Scientist: The target is a helix-turn-helix transcriptional regulator from Hamadaea: MAHDDCYGFVSDCRIRAVTELLSHTWDPVVLIALRPGPQRRSTLITAIGDISDKALTESLRRLTDRGLVTRTSESTARNVEYRLTPVGASLVQGPLATIGQWAMDHGDELLEPAAA

The starting design is a 92-residue minibinder: SGESAEEIEREALRAAASFLSKLESAPSDEEAAASMAELYKNVIKVMKAIDSDDDLSDEEKRELKASVPFAFGFPFLSYLRVILRRRRSSSS

Structure prediction before any mutation:
Amino acid sequence: MAHDDCYGFVSDCRIRAVTELLSHTWDPVVLIALRPGPQRRSTLITAIGDISDKALTESLRRLTDRGLVTRTSESTARNVEYRLTPVGASLVQGPLATIGQWAMDHGDELLEPAAA
Amino acid sequence: SGESAEEIEREALRAAASFLSKLESAPSDEEAAASMAELYKNVIKVMKAIDSDDDLSDEEKRELKASVPFAFGFPFLSYLRVILRRRRSSSS
């Protein structure tokens, strides 16, 4: 069943894609790993490190389904690469970078217990 | 002997990935907090090293200062989600 698909409301699907990005552990890391340019799957695993094959596969599938990542080859060649779409690149350069900087600026406040 | 901008970014990504992998193993709240604090200290150390690295161009420093804090931000959100979920299960 196609619940929560982009069926009928394009802006609703984009809102959900953004909020779901923040709910998936590996998706932001994979997006950042693609910032320098197109990467093969094997290069992504090496660049990220402790990500499992399954986690990377699931992340790439989600990000591609949401239009944030695309494959750079349609051929049967074994040189398939993934890259950020224009929307994906904009997300990395804007909101994700801002969230990162905010966390650096305020992380101490959030990591320390509220109790005196 | 300075690291390239790409190497610095990859080190930050690997540190974040290491923390996220530990978080997936369902550590105790104390273990999770210690790992998060360690990641924070590592990212701070990297940020200071970027500022003082004479082998990096001004543009490379700007790019890294935009991307390296990300290695702390999203793991921190994941950490909060785990902690908040546990607190909901212990309260009404």

Where do they meet?

Colleague: On a mostly helical surface. The binder's first helix lays Leu13, Ala17 and Leu20 across the target patch around Trp26, Ile32 and Ile48. Its second brings Met36 and Tyr40 to the target's Met104, Asp108 and Leu111 region. Its third spans both areas with Phe70, Phe72, Phe74 and Phe76. Every structure and outcome we discuss is computed, not measured.

Scientist: Should I expect R10F to leave binding intact, or change it?

Colleague: Leave it intact, by prediction. Arg10, in the binder's first helix, rests against target Ala47. Phenylalanine keeps that contact and reaches target Pro36, while binder Glu24 stops packing against target Trp26. The exchange brings no clear benefit, so the starting design remains the parent sequence.

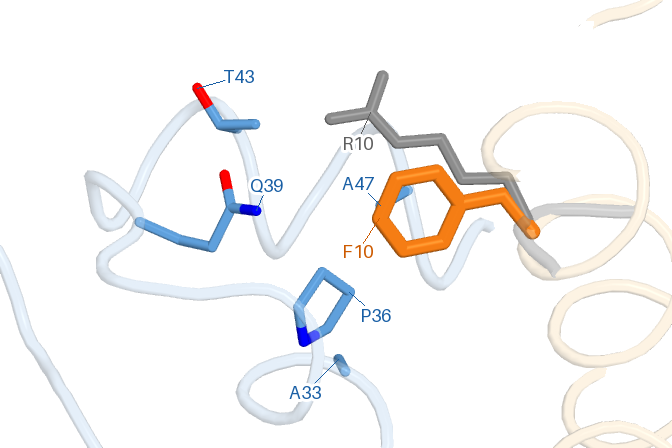
R10F beside target Pro36 and Ala47, with the old side chain gray, the new one orange and target residues blue. In every panel, a dashed line is a polar contact in that particular model; a bond that most other predictions lack is treated as absent in the text.

Scientist: True or false: compared with the parent sequence, A37R changes binding very little.

Colleague: False; predicted binding improves. Ala37, in the binder's second helix, has no lasting contact, whereas arginine reaches target Leu111. Its long hydrocarbon stem probably helps cover that leucine. Binder Tyr40 also gains a hydrogen bond to the target's Met104 backbone, although binder Glu24 lets go of target Trp26. A37R joins the parent sequence.

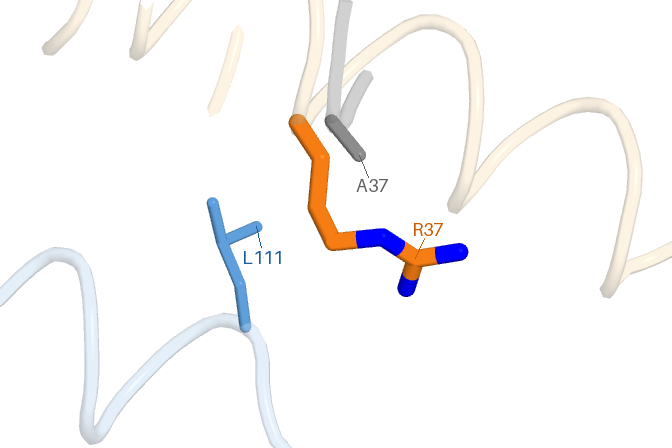
A37R beside target Leu111.

Scientist: Is the R14F variant a stronger or weaker binder than this parent?

Colleague: Weaker, as modelled. Arg14, in the binder's first helix, hydrogen-bonds to the backbone of target Thr46. Phenylalanine lies against target Gly49 instead, and its ring has no donor to replace that bond.

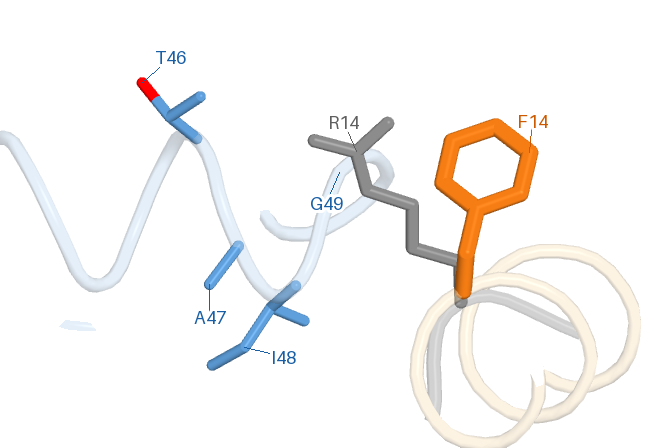
R14F near target Thr46 and Gly49.

Scientist: Would R14N preserve binding, or change it?

Colleague: Change it for the worse, the prediction says. Asparagine can donate a hydrogen bond but seems too short to reach target Thr46, and only grazes target Ala47 and Ile48. A new contact between binder Tyr79 and target Leu111 does not make up the difference.

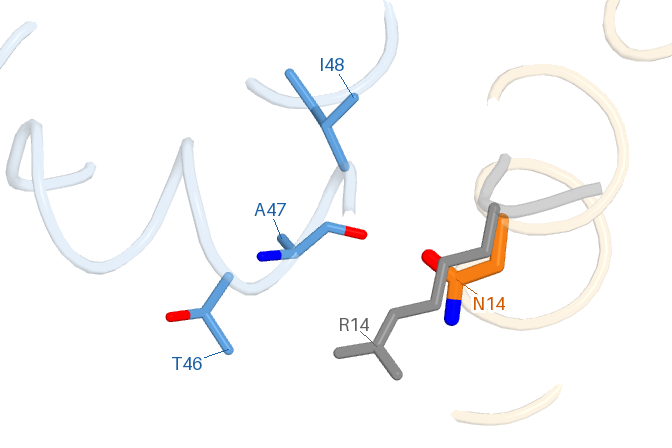
R14N near target Thr46, Ala47 and Ile48.

Scientist: True or false: R14S makes little difference.

Colleague: False; computed binding deteriorates. Serine merely brushes target Ile48, and the bond to target Thr46 is again missing. Together, these substitutions suggest that the position needs both reach and a donor. The binder keeps Arg14.

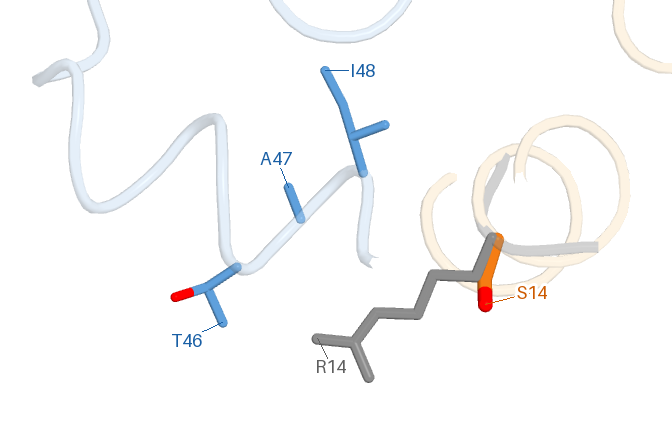
R14S near target Thr46, Ala47 and Ile48.

Scientist: Is Y40F+F74H stronger or weaker than the parent sequence?

Colleague: Neither; it is predicted to be about on par. Without its hydroxyl, binder residue 40 still touches target Met104 and Asp108 but loses its backbone hydrogen bond and its contacts with target Gly107 and Leu111. Binder Arg37 and Phe72 also leave that leucine.

In the binder's third helix, Phe74 sits against target Leu22, Thr25 and Pro28. Histidine keeps the proline contact and hydrogen-bonds to the Thr25 backbone, and binder Glu24 bonds to that threonine too. Gains here may offset losses around position 40. Neither substitution is kept.

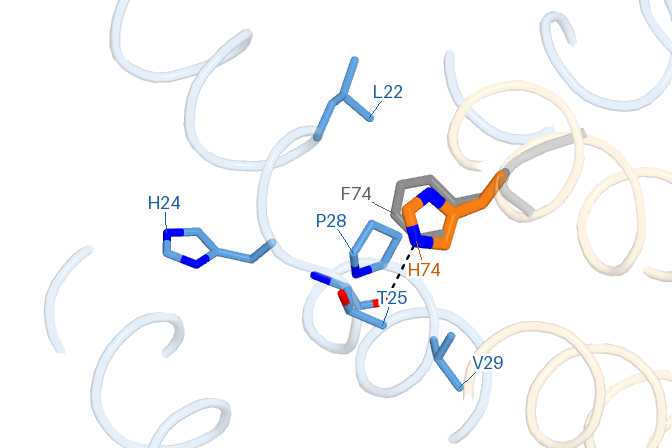
F74H among target Leu22, Thr25 and Pro28.

Scientist: Should I expect M36K to leave binding intact, or change it?

Colleague: Expect a change for the worse. Met36, in the binder's second helix, covers target Leu111, while lysine forms a salt bridge with target Asp108 instead. Binder Arg37 also loses Leu111, Tyr40 stops packing against target Met104, and binder Arg10 leaves target Ala47. Leucines in the binder's third helix pick up target Ala103 and Leu111, but these and the charge pair apparently cannot replace the original packing.

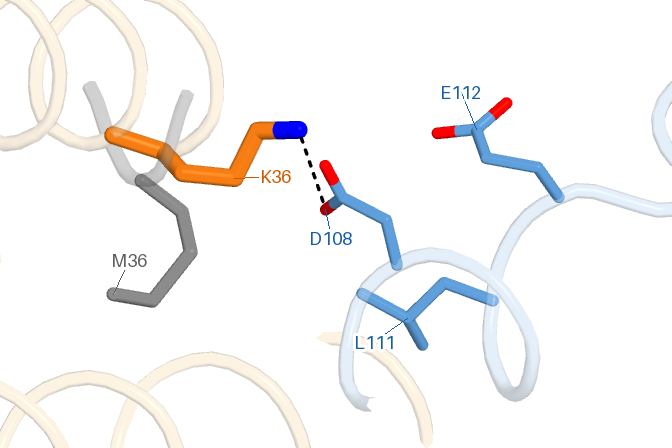
M36K beside target Asp108 and Leu111.

Scientist: True or false: Y40H+E63W changes binding very little.

Colleague: True, in the model. Like the tyrosine, binder His40 bonds to the target's Met104 backbone and touches Gly107 and Asp108. It loses target Leu111 but adds a hydrogen bond to Asp108. In the binder's third helix, Glu63 has a salt bridge with target Arg35. Tryptophan trades that for a backbone hydrogen bond to the arginine and packing against it and target Pro36, while binder Ser67 also bonds to the arginine. The trades seem to balance, and the parent sequence stays.

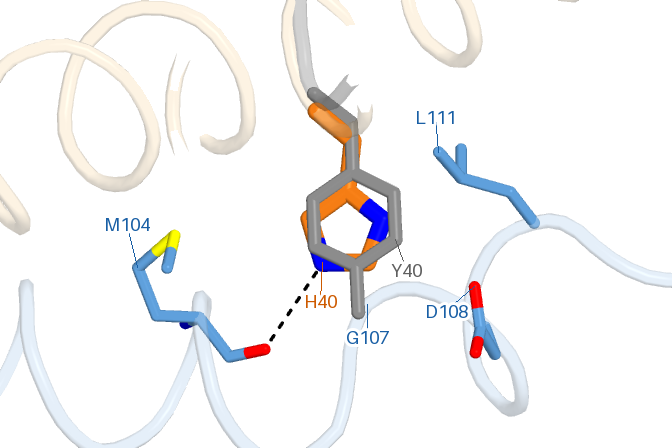
Y40H beside target Met104, Gly107, Asp108 and Leu111.

Scientist: Does S18H+M36K bind more strongly or more weakly than the parent?

Colleague: More weakly, by prediction. Ser18, in the binder's first helix, hardly reaches target Asp50, and histidine makes a hydrogen bond there. But binder Lys36 again swaps target Leu111 for a salt bridge with Asp108, binder Arg37 loses the leucine, and binder Tyr40 loses its backbone bond. Since M36K is unfavorable alone, it is the likelier cause.

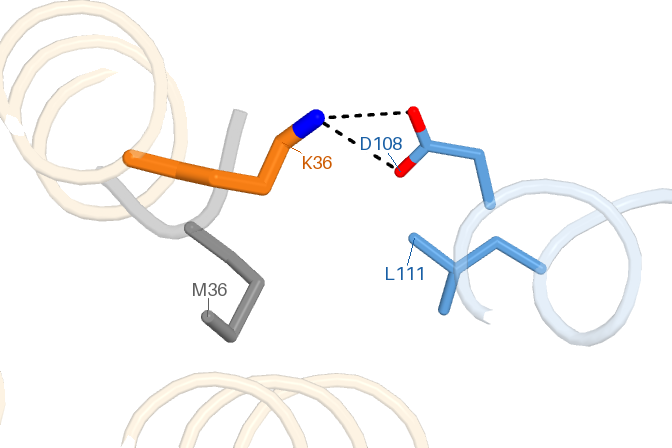
M36K with target Asp108 and Leu111.

Scientist: Would F72M leave binding as it is, or change it?

Colleague: Change it for the worse, as computed. Phe72, in the binder's third helix, covers target Ala103, Met104, Gly107 and Leu111. Methionine retains only Ala103. Glycine leaves a shallow hollow on a helix, which a broad ring probably fills better than a thin, flexible chain.

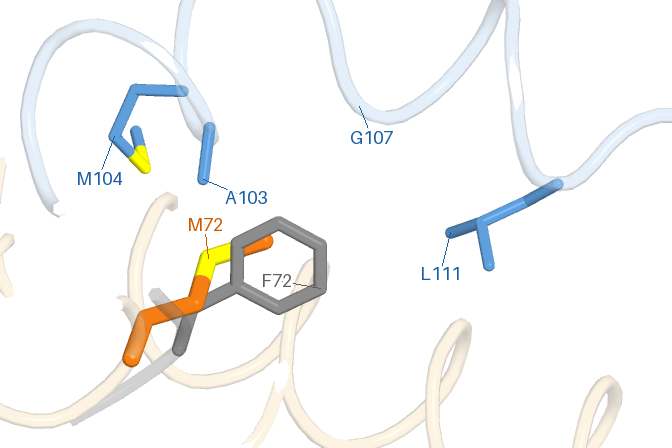
F72M against target Ala103, Met104, Gly107 and Leu111.

Scientist: True or false: E9L+F74Y has little effect on binding.

Colleague: False; modelled binding improves. In the binder's first helix, Glu9 has a salt bridge with target Arg35, and leucine instead leans on target Pro36. Binder Tyr74 keeps the phenylalanine's contacts with target Leu22, Thr25 and Pro28, adds Val29, and hydrogen-bonds to the target backbone at His24 and Thr25. A hydroxyl plausibly suits this loop, where backbone groups are available for bonding. Meanwhile, binder Tyr40 exchanges its bond to target Met104 for one to Asp108. Neither substitution appears alone, so the credit cannot be divided. Both enter the parent sequence.

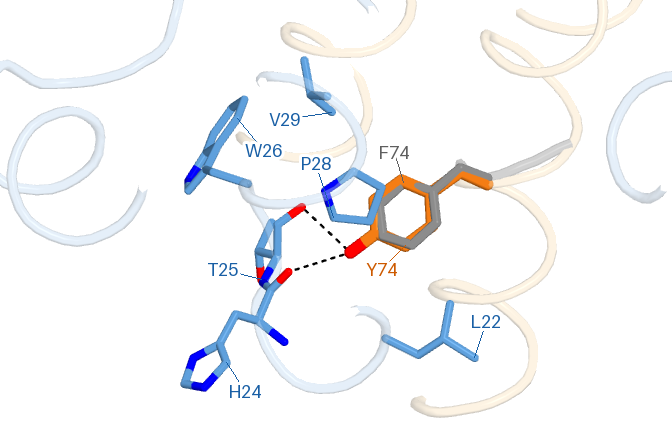
F74Y among target Leu22, His24, Thr25, Pro28 and Val29.

Scientist: Is Y40R+L77I stronger or weaker than that parent?

Colleague: Weaker, the prediction says. Binder Arg40 forms a salt bridge with target Asp108 and bonds to the Met104 backbone, but gives up the ring's packing along that helix. Binder residue 77, in the third helix, touches target Ile99 as either leucine or isoleucine, while binder Pro69 and Phe70 lose target Met104 and Ile99, respectively. The missing ring may be responsible, though L77I could contribute.

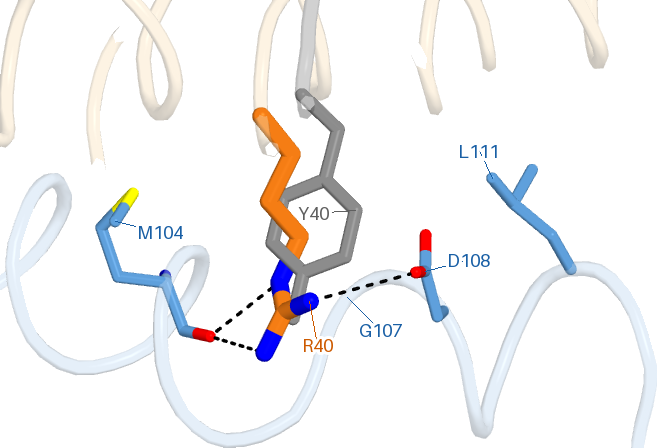
Y40R beside target Met104, Gly107, Asp108 and Leu111.

Scientist: Should I expect F72Y to preserve binding, or change it?

Colleague: Expect it to worsen. The ring still meets target Ala103, Met104 and Gly107 but loses Leu111. Binder Tyr40 also loses target Gly107 and Leu111, along with a hydrogen bond to Asp108. The added hydroxyl gains no bond to the target and may disturb how these rings share the surface. The binder keeps Phe72.

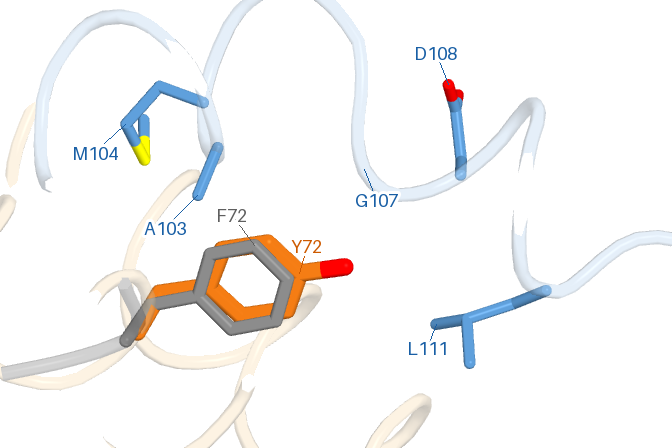
F72Y against target Ala103, Met104, Gly107 and Leu111.

Scientist: True or false: A71L changes binding very little.

Colleague: False; predicted binding improves. Ala71, in the binder's third helix, makes no consistent contact, whereas leucine reaches target Ile32, which binder Leu13 and Phe70 also touch. Burying more of this hydrophobic patch probably outweighs the lost contact between binder Leu77 and target Ile99. A71L is carried forward.

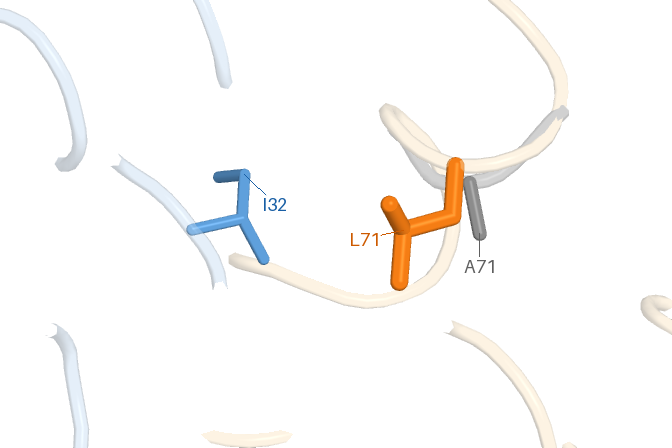
A71L beside target Ile32.

Scientist: Is L9H+E63L a stronger or weaker binder than the updated parent?

Colleague: Weaker, as modelled. Binder His9 keeps the leucine's contact with target Pro36, and both touches target Ile32 and bonds to its backbone. Binder Leu63 rests against target Arg35 but cannot make the glutamate's salt bridge. Despite some new contacts elsewhere, binder Leu13 loses target Ile32, and binder Leu20 loses target Thr25 and Trp26. The lost charge pair or the altered packing could explain it. Neither substitution is kept.

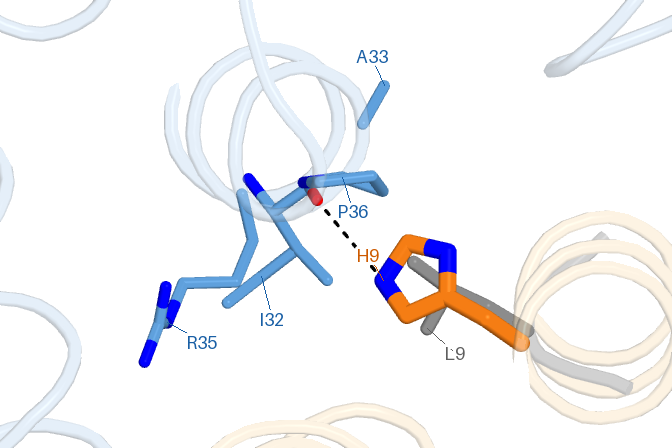
L9H near target Ile32, Arg35 and Pro36.

Scientist: Would Y40F alone leave binding intact, or change it?

Colleague: Change it greatly for the worse, by prediction. Binder Tyr40 lies along target Met104, Gly107, Asp108 and Leu111, bonding to both the side chain and backbone of Asp108. Phenylalanine only skims Met104 and Asp108. Binder Leu20, Arg37 and Phe70 also lose contacts. The hydroxyl appears to hold the ring in place. Y40F+F74H is tolerated in an earlier parent, so the cost may depend on the surrounding sequence, or be offset there by the histidine.

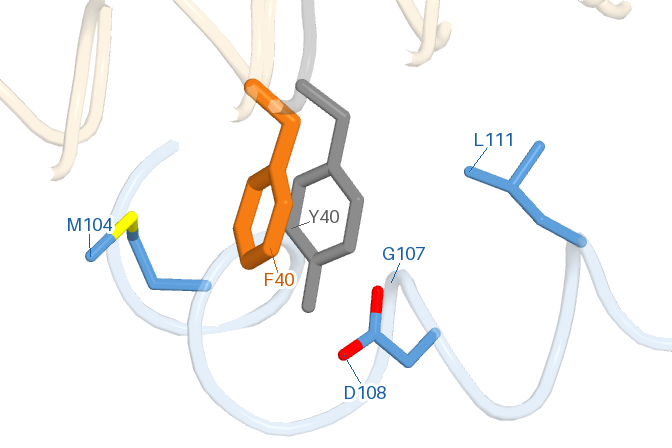
Y40F beside target Met104, Gly107, Asp108 and Leu111.

Scientist: Which design comes out best overall?

Colleague: The one carrying E9L+A37R+A71L+F74Y, predicted to bind far better than the start, with a confidently modelled interface: SGESAEEILREALRAAASFLSKLESAPSDEEAAASMRELYKNVIKVMKAIDSDDDLSDEEKRELKASVPFLFGYPFLSYLRVILRRRRSSSS

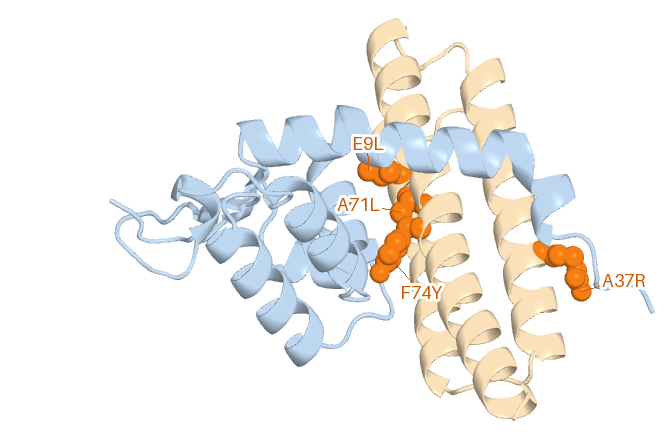
The final complex, with the target pale blue, the binder pale orange and the side chains of E9L+A37R+A71L+F74Y as orange spheres.

Scientist: So what does this target want from a binder?

Colleague: The predictions favor broad coverage of the target helix from Ala103 to Leu111. On the binder, that means phenylalanine at 72, methionine at 36, a long side chain such as arginine at 37, and a hydrogen-bonding ring such as tyrosine at 40. Around target Ile32, they favor hydrophobic binder residues: Leu13, Phe70 and Leu71. Donors suit places where they can reach target backbone, as binder Arg14 does at Thr46 and binder Tyr74 does at His24 and Thr25, though that tyrosine's benefit is seen only together with binder Leu9.

They disfavor shorter or nonpolar replacements at binder position 14, a thinner or hydroxyl-bearing side chain at 72, removing only the hydroxyl at 40, and giving up packing for a salt bridge with target Asp108.